Student: The target is a TonB C-terminal domain-containing protein from unclassified Flavobacteriales, possibly one domain of it: MSLNNSKKKKFIQKSEYPGGIEGLRSFIKNNLKYPQKALENKIEGNVLVKYKVNSIGEIFNIQIIQGLGFGCDEEAIRIIKKLKYPKLLNRKIKVTTNKKISIKFRLPKRRDNIVINYQIIK

The starting minibinder is: SSIISILASLASQKGVKHYEDYLALVALARAKEKGADPRALARQVDRLRRMARREYRDEPEILRIKERMFRAARRFILSN

Co-folded model of the target and the binder:
Amino acid sequence: MSLNNSKKKKFIQKSEYPGGIEGLRSFIKNNLKYPQKALENKIEGNVLVKYKVNSIGEIFNIQIIQGLGFGCDEEAIRIIKKLKYPKLLNRKIKVTTNKKISIKFRLPKRRDNIVINYQIIK
Amino acid sequence: SSIISILASLASQKGVKHYEDYLALVALARAKEKGADPRALARQVDRLRRMARREYRDEPEILRIKERMFRAARRFILSN
């Protein structure tokens, strides 16, 4: 393996979430709190968020690209603010990494194994 | 309605795991509003409660919130 090839790959080092995409998805799923207004109105969909990460792992410039409303946009921002990115090994090189993620708001299926017999009594 | 708001408020405190019970309880509360038999609806709430006690036996914080949801729904269903 040539030393030049190794050095070139290090020049394009970017901030990555621990555990990659799977780690990020797991964190989002485990930390998402469905907003009360979204529950009341049965709102489902995706919030598309863009943000930047600097070389010391700080998140900044969070932007909602496509919102959902009903408190979902604020919840998406709250989750992004809780993400913890590692510091890059060479902090003398100031690198900004652009991230774009979709945060899914999906309600589970109602319990189908519960028999609800609606008999109106008049 | 105020019962739906109460149930949604409780469900939003803990995250995803209690949304299936929220959805079922909203359906039962709406059936009460359409004139379904309150005692039959209360039995369905009790069935959901027994299922949740088995399913979340080892997660008492989740079960505590679900119990509050079951009690609120049952009280609404049996009210005049």

Tutor: All structures and binding changes here are computed predictions, not laboratory measurements.

Student: If the binder takes S to N at position 9, A to F at 36 and R to I at 47, is the complex more or less stable?

Tutor: Less stable, the prediction says. The original residues only graze the target's Q36, Q119 and I114, respectively. The mutant cannot be placed reliably, and no single change can be blamed.

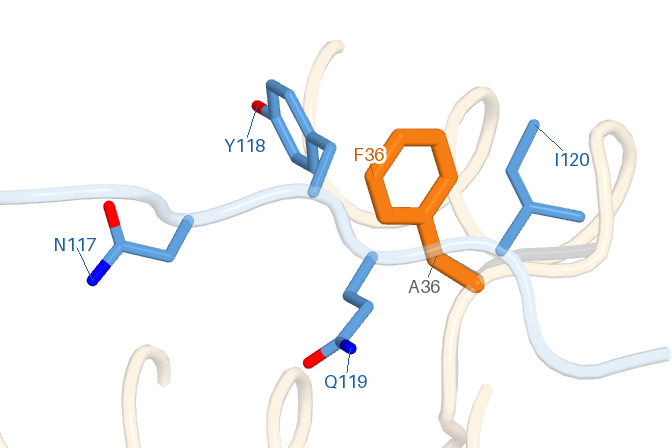
A to F at 36, overlaid on the earlier pose near target Y118 and Q119, with the old side chain gray, the new orange and the target blue. Dashes in these pictures mark polar contacts in a single prediction; the text counts only contacts that most of the models share.

Student: Does A to P at position 27 leave binding intact?

Tutor: No, predicted binding suffers. A27, in the second helix, rests against the target's R110, and the mutant has no dependable pose. Proline may distort the helix in a way this baseline accommodates poorly.

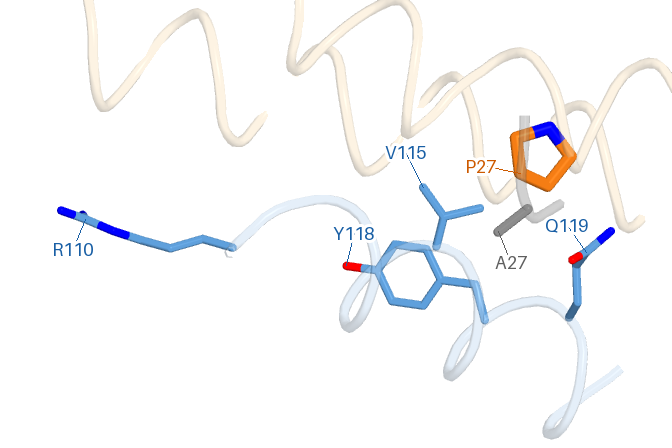
A to P at 27, with target R110 and V115.

Student: Does A to V at position 11 reduce affinity?

Tutor: No, it raises predicted affinity and becomes the baseline. Valine, like alanine, only brushes the target's L39. However, binder S12 and Q13 gain hydrogen bonds to the backbone of target Q36 and Y34, so the first helix may sit better.

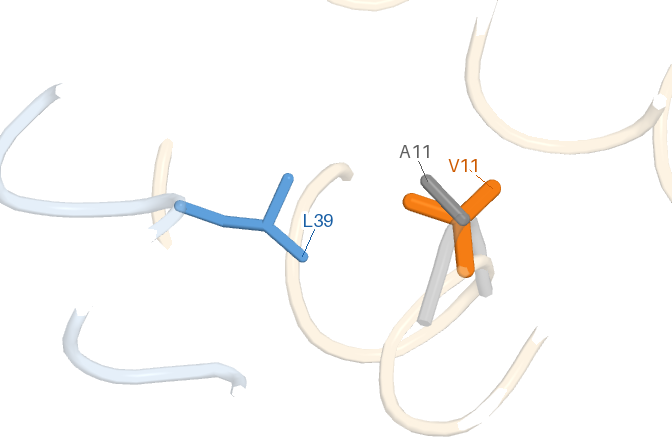
A to V at 11, with target L39.

Student: With A to L at position 8, does binding get stronger?

Tutor: No, it is expected to weaken sharply. A8 nestles against the target's L39 and E40, and the mutant finds no reliable placement. Leucine is probably too large there.

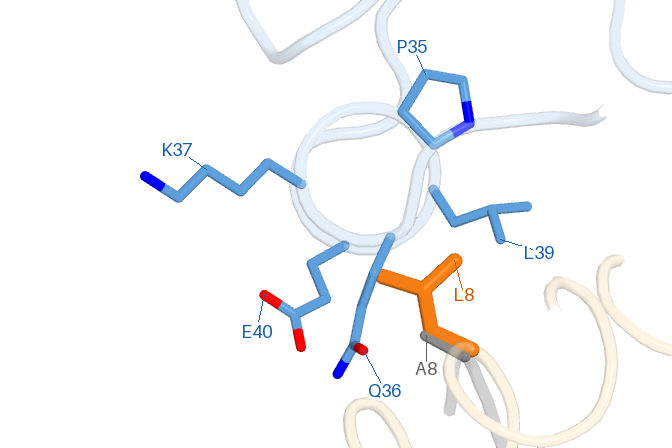
A to L at 8, overlaid on the earlier pose near target L39 and E40.

Student: Do A to I at position 8, Y to K at 22 and V to E at 26 strengthen or weaken the complex?

Tutor: They greatly weaken the modelled complex, leaving its arrangement uncertain. Binder Y22 lies against target L39 and hydrogen-bonds to its backbone, while V26 skims target K42. Crowding at 8 or losing the aromatic ring could each contribute.

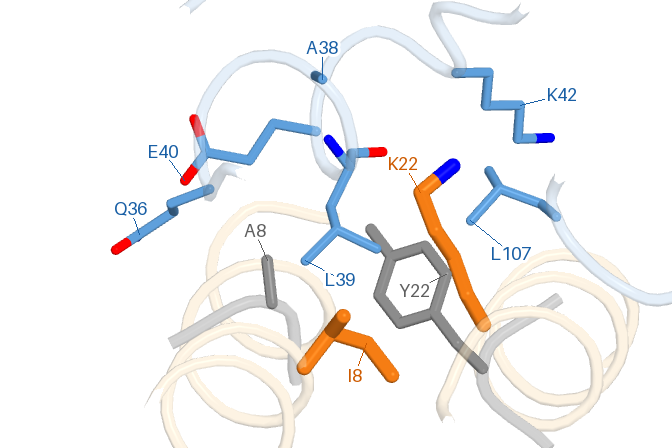
A to I at 8 and Y to K at 22, overlaid on the earlier pose near target L39 and E40.

Student: Is the complex more or less stable with K to M at position 66?

Tutor: Much less stable in the prediction, with no trustworthy pose. K66, in the fourth helix, has no lasting target contact in this baseline, so contacts don't explain it.

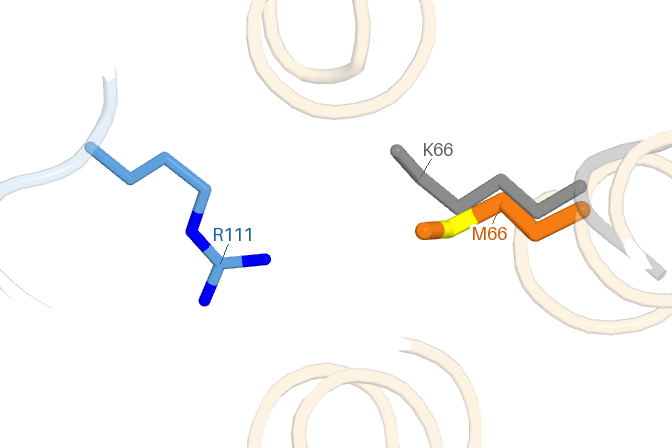
K to M at 66, with target R111.

Student: Does binding survive E to P at position 20, D to Y at 21 and L to Y at 23?

Tutor: It is predicted to suffer badly, with no settled pose. Binder E20 contacts target P108, D21 forms a salt bridge with R111, and L23 leans on L107. Losing both acids beside a basic loop may hurt, but the changes aren't separated.

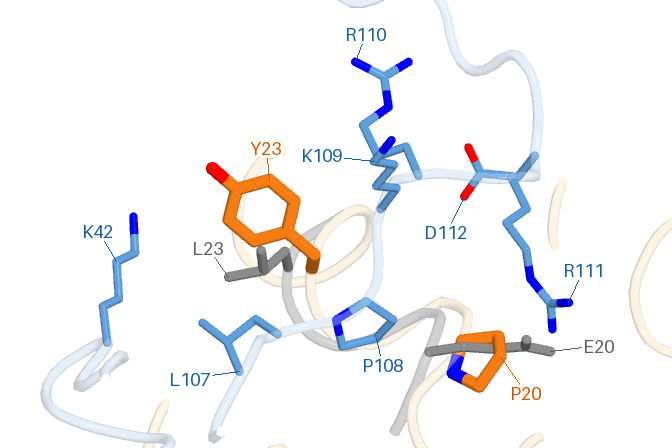
L to Y at 23 and E to P at 20, with target L107, P108 and R111.

Student: Does M to Q at position 51 reduce affinity?

Tutor: Yes, computed affinity falls. In the third helix, methionine grazes the target's R111 and I114. Glutamine sits more firmly against R111, which binder E20 also reaches, but binder Q13 loses its backbone bond to target Y34, perhaps outweighing those gains.

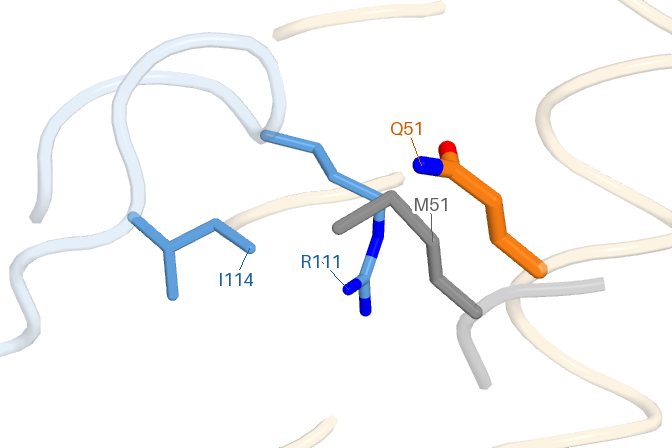
M to Q at 51, with target R111 and I114.

Student: Would D to Q at position 21 make binding stronger?

Tutor: No, predicted binding weakens. Neutral glutamine gives up the salt bridge and all steady contact with target R111, suggesting that the charge matters. Binder Q13's backbone bond also goes, although I4 and E20 gain contacts with target E40 and R111.

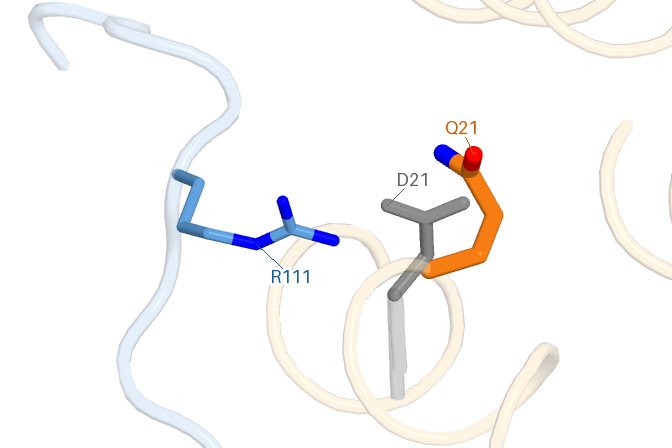
D to Q at 21, with target R111.

Student: Does H to Y at position 18 strengthen or weaken the complex?

Tutor: It weakens the predicted complex. Neither side chain at this loop position consistently touches the target, so the cause is unclear.

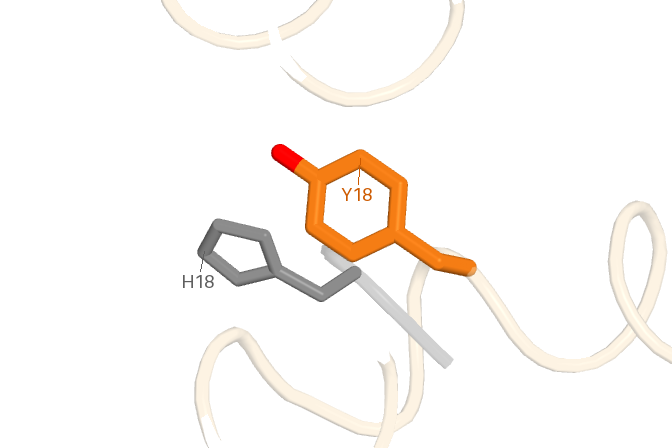
H to Y at 18, with no target residue close enough to draw.

Student: With E to N at position 55, is the complex more or less stable?

Tutor: Less stable, as modelled. E55 makes another salt bridge to the target's R111, while the shorter, uncharged asparagine holds no contact. Binder Q13's backbone bond disappears too. That arginine seems to favor acidic partners.

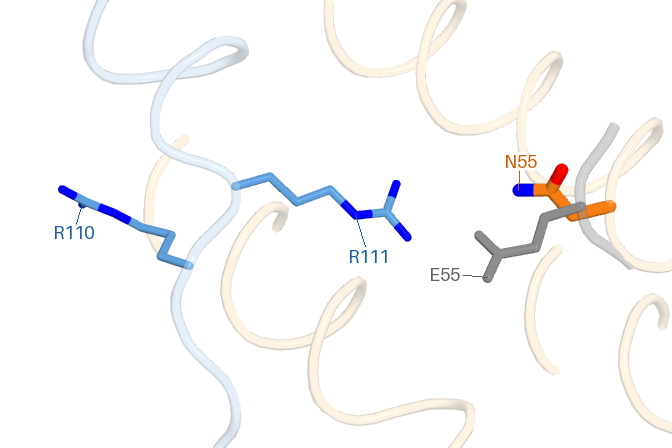
E to N at 55, with target R110 and R111.

Student: Do V to L at position 16, A to E at 40 and K to F at 66 leave binding intact?

Tutor: No, predicted binding drops steeply and the pose becomes uncertain. Of these, only V16 steadily touches the target, at P108. K66 is again replaced in a large loss, but this mutant cannot identify the culprit.

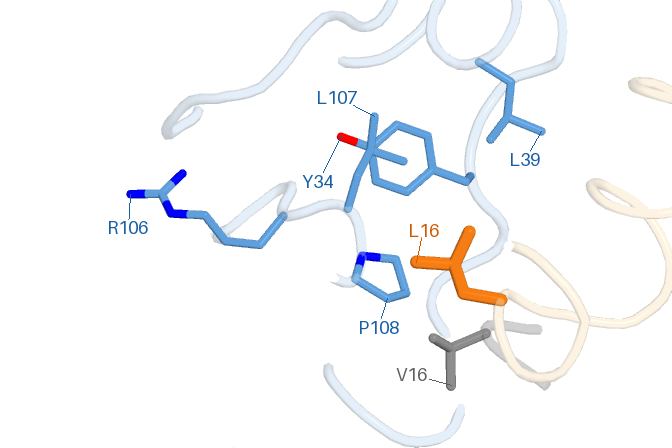
V to L at 16, with target Y34 and P108.

Student: Does S to Y at position 12 reduce affinity?

Tutor: Yes, expected affinity falls a long way. S12 tucks against the target's Q36 and hydrogen-bonds to its backbone. The mutant has no credible placement, plausibly because the ring cannot fit so close.

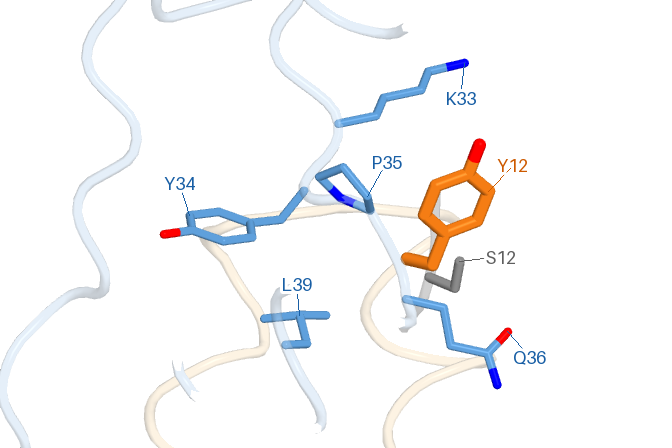
S to Y at 12, with target Y34 and Q36.

Student: If the binder carries K to E at position 14, does binding get stronger?

Tutor: No, it weakens in the model. Lysine in this loop brushes target L32, K33 and Y34, whereas glutamate keeps no steady contact. The hydrogen bonds from binder S12 and Q13 and the E55 salt bridge vanish too, suggesting a wider shift.

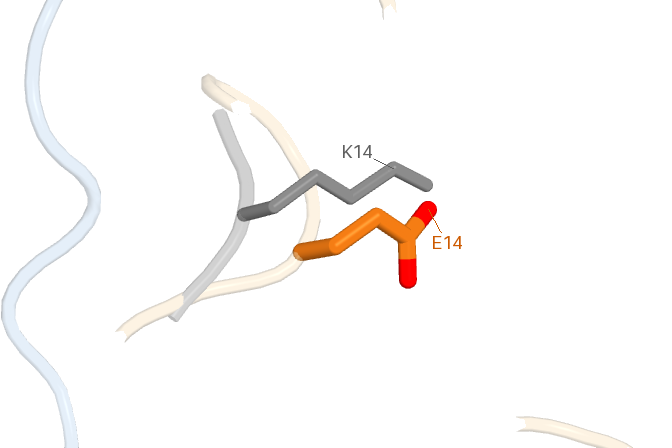
K to E at 14, with no target residue close enough to draw.

Student: Does L to Y at position 28 strengthen or weaken the complex?

Tutor: It weakens the computed complex severely, leaving no dependable pose. L28 has no stable target contact in this baseline, so the contacts offer no explanation.

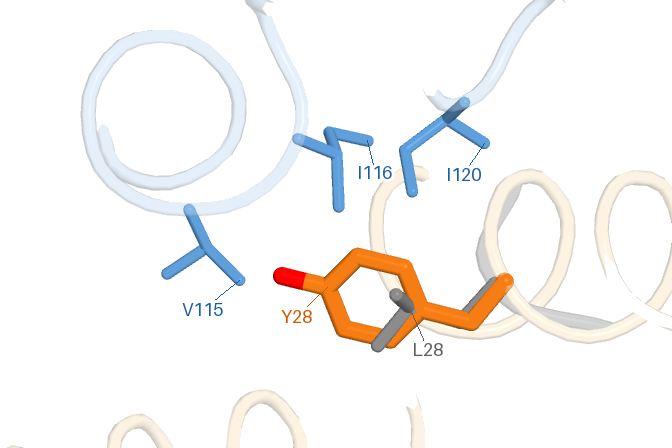
L to Y at 28, overlaid on the earlier pose near target V115 and I116.

Student: With K to M at position 14, G to P at 15 and M to Q at 51, is the complex more or less stable?

Tutor: It is predicted to be more stable, and all three carry forward. Binder M14 still grazes target L32 and K33, P15 rests on N30 and N31 where glycine only brushed L32, and Q51 meets R111. Binder V16 gains side-chain contact and a backbone bond with target L32, and S5 gains a bond to Q36, while the earlier S12 and Q13 bonds go. Since Q51 alone did worse, the loop changes probably help, perhaps through proline's rigidity, but neither is isolated.

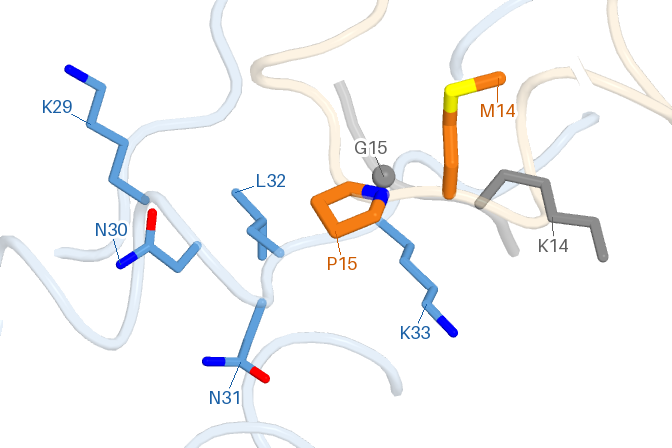
G to P at 15 and K to M at 14, with target N30, N31 and L32.

Student: Does R to L at position 47 leave binding intact?

Tutor: Yes, predicted binding is essentially untouched, and the baseline stays. Arginine's hydrogen bond to the backbone of target N113 is lost, and leucine makes no steady contact. Binder Q44 now touches target I114, which may compensate.

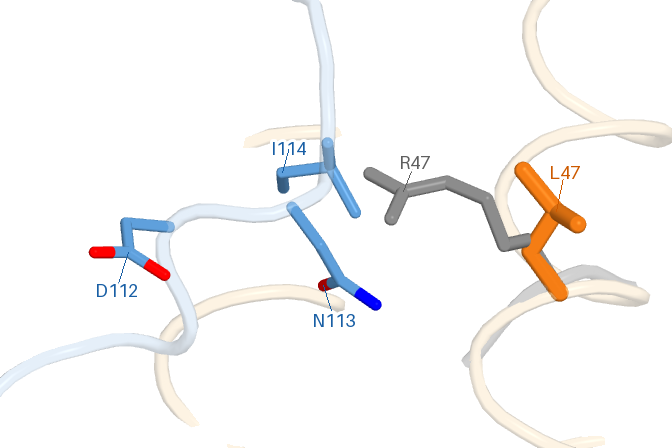
R to L at 47, with target N113 and I114.

Student: On this baseline, does L to Y at position 28 reduce affinity?

Tutor: Yes, it lowers modelled affinity. L28 now lies against target I114 and I116, and tyrosine trades that for a hydrogen bond to D112. Binder A27, A31 and Q44 lose their links to target R110, I116 and V115. The ring seems to fit poorly on either baseline.

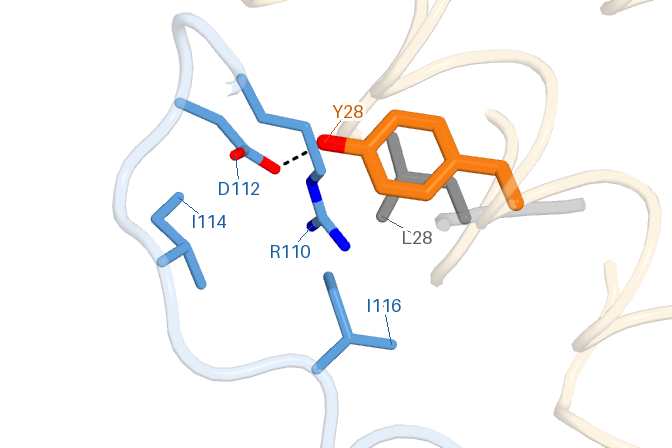
L to Y at 28, with target D112, I114 and I116.

Student: And does A to P at position 27 make this baseline bind more strongly?

Tutor: Yes, predicted binding strengthens, and the change is kept. Alanine touches target R110, whereas proline settles against I114 and I116, although binder A31 loses I116 and Q44 its bond to V115. Proline's nonpolar ring plausibly suits those isoleucines. The same change hurts the starting design, so its value apparently depends on the other substitutions.

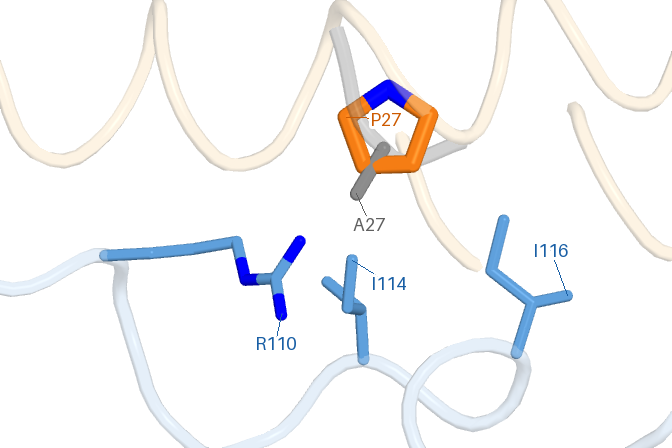
A to P at 27, with target R110, I114 and I116.

Student: Which design is best overall?

Tutor: That last mutant, predicted to bind far better than the start, with a confidently modelled interface. It carries V11, M14, P15, P27 and Q51: SSIISILASLVSQMPVKHYEDYLALVPLARAKEKGADPRALARQVDRLRRQARREYRDEPEILRIKERMFRAARRFILSN

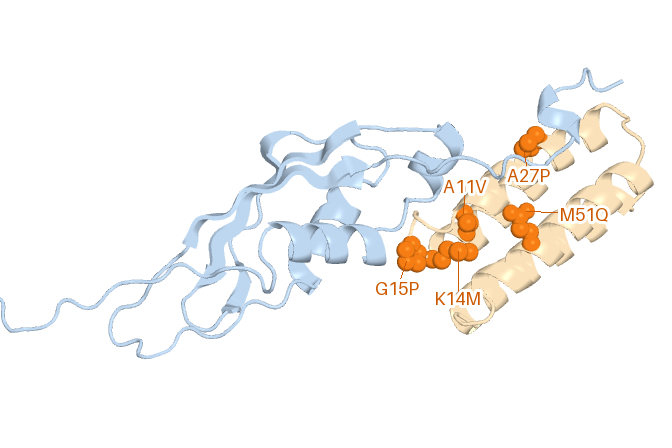
The final complex, with the target pale blue, the binder pale orange and the changed side chains as orange spheres.

Student: What does this target want from a binder?

Tutor: Along the target's stretch from N30 to E40, the predictions favor small residues at binder positions 8 and 12, and a loop with P15 and V16 that lies close and pairs with the backbone of target L32. Valine at 11 helps, seemingly indirectly. Binder Y19 and Y22 cover target L39, and L23 covers L107 and P108, though none is tested alone.

Around the target's R111, they favor acids at binder positions 21 and 55, joined by E20 in the final design. Target I114 and I116 suit a compact nonpolar residue at 27, with proline favored only alongside the other changes. Position 47 tolerates leucine.

The predictions disfavor bulk at binder positions 8 and 12, tyrosine at 18 or 28, glutamate at 14, neutralizing D21 or E55, and hydrophobic replacements for K66.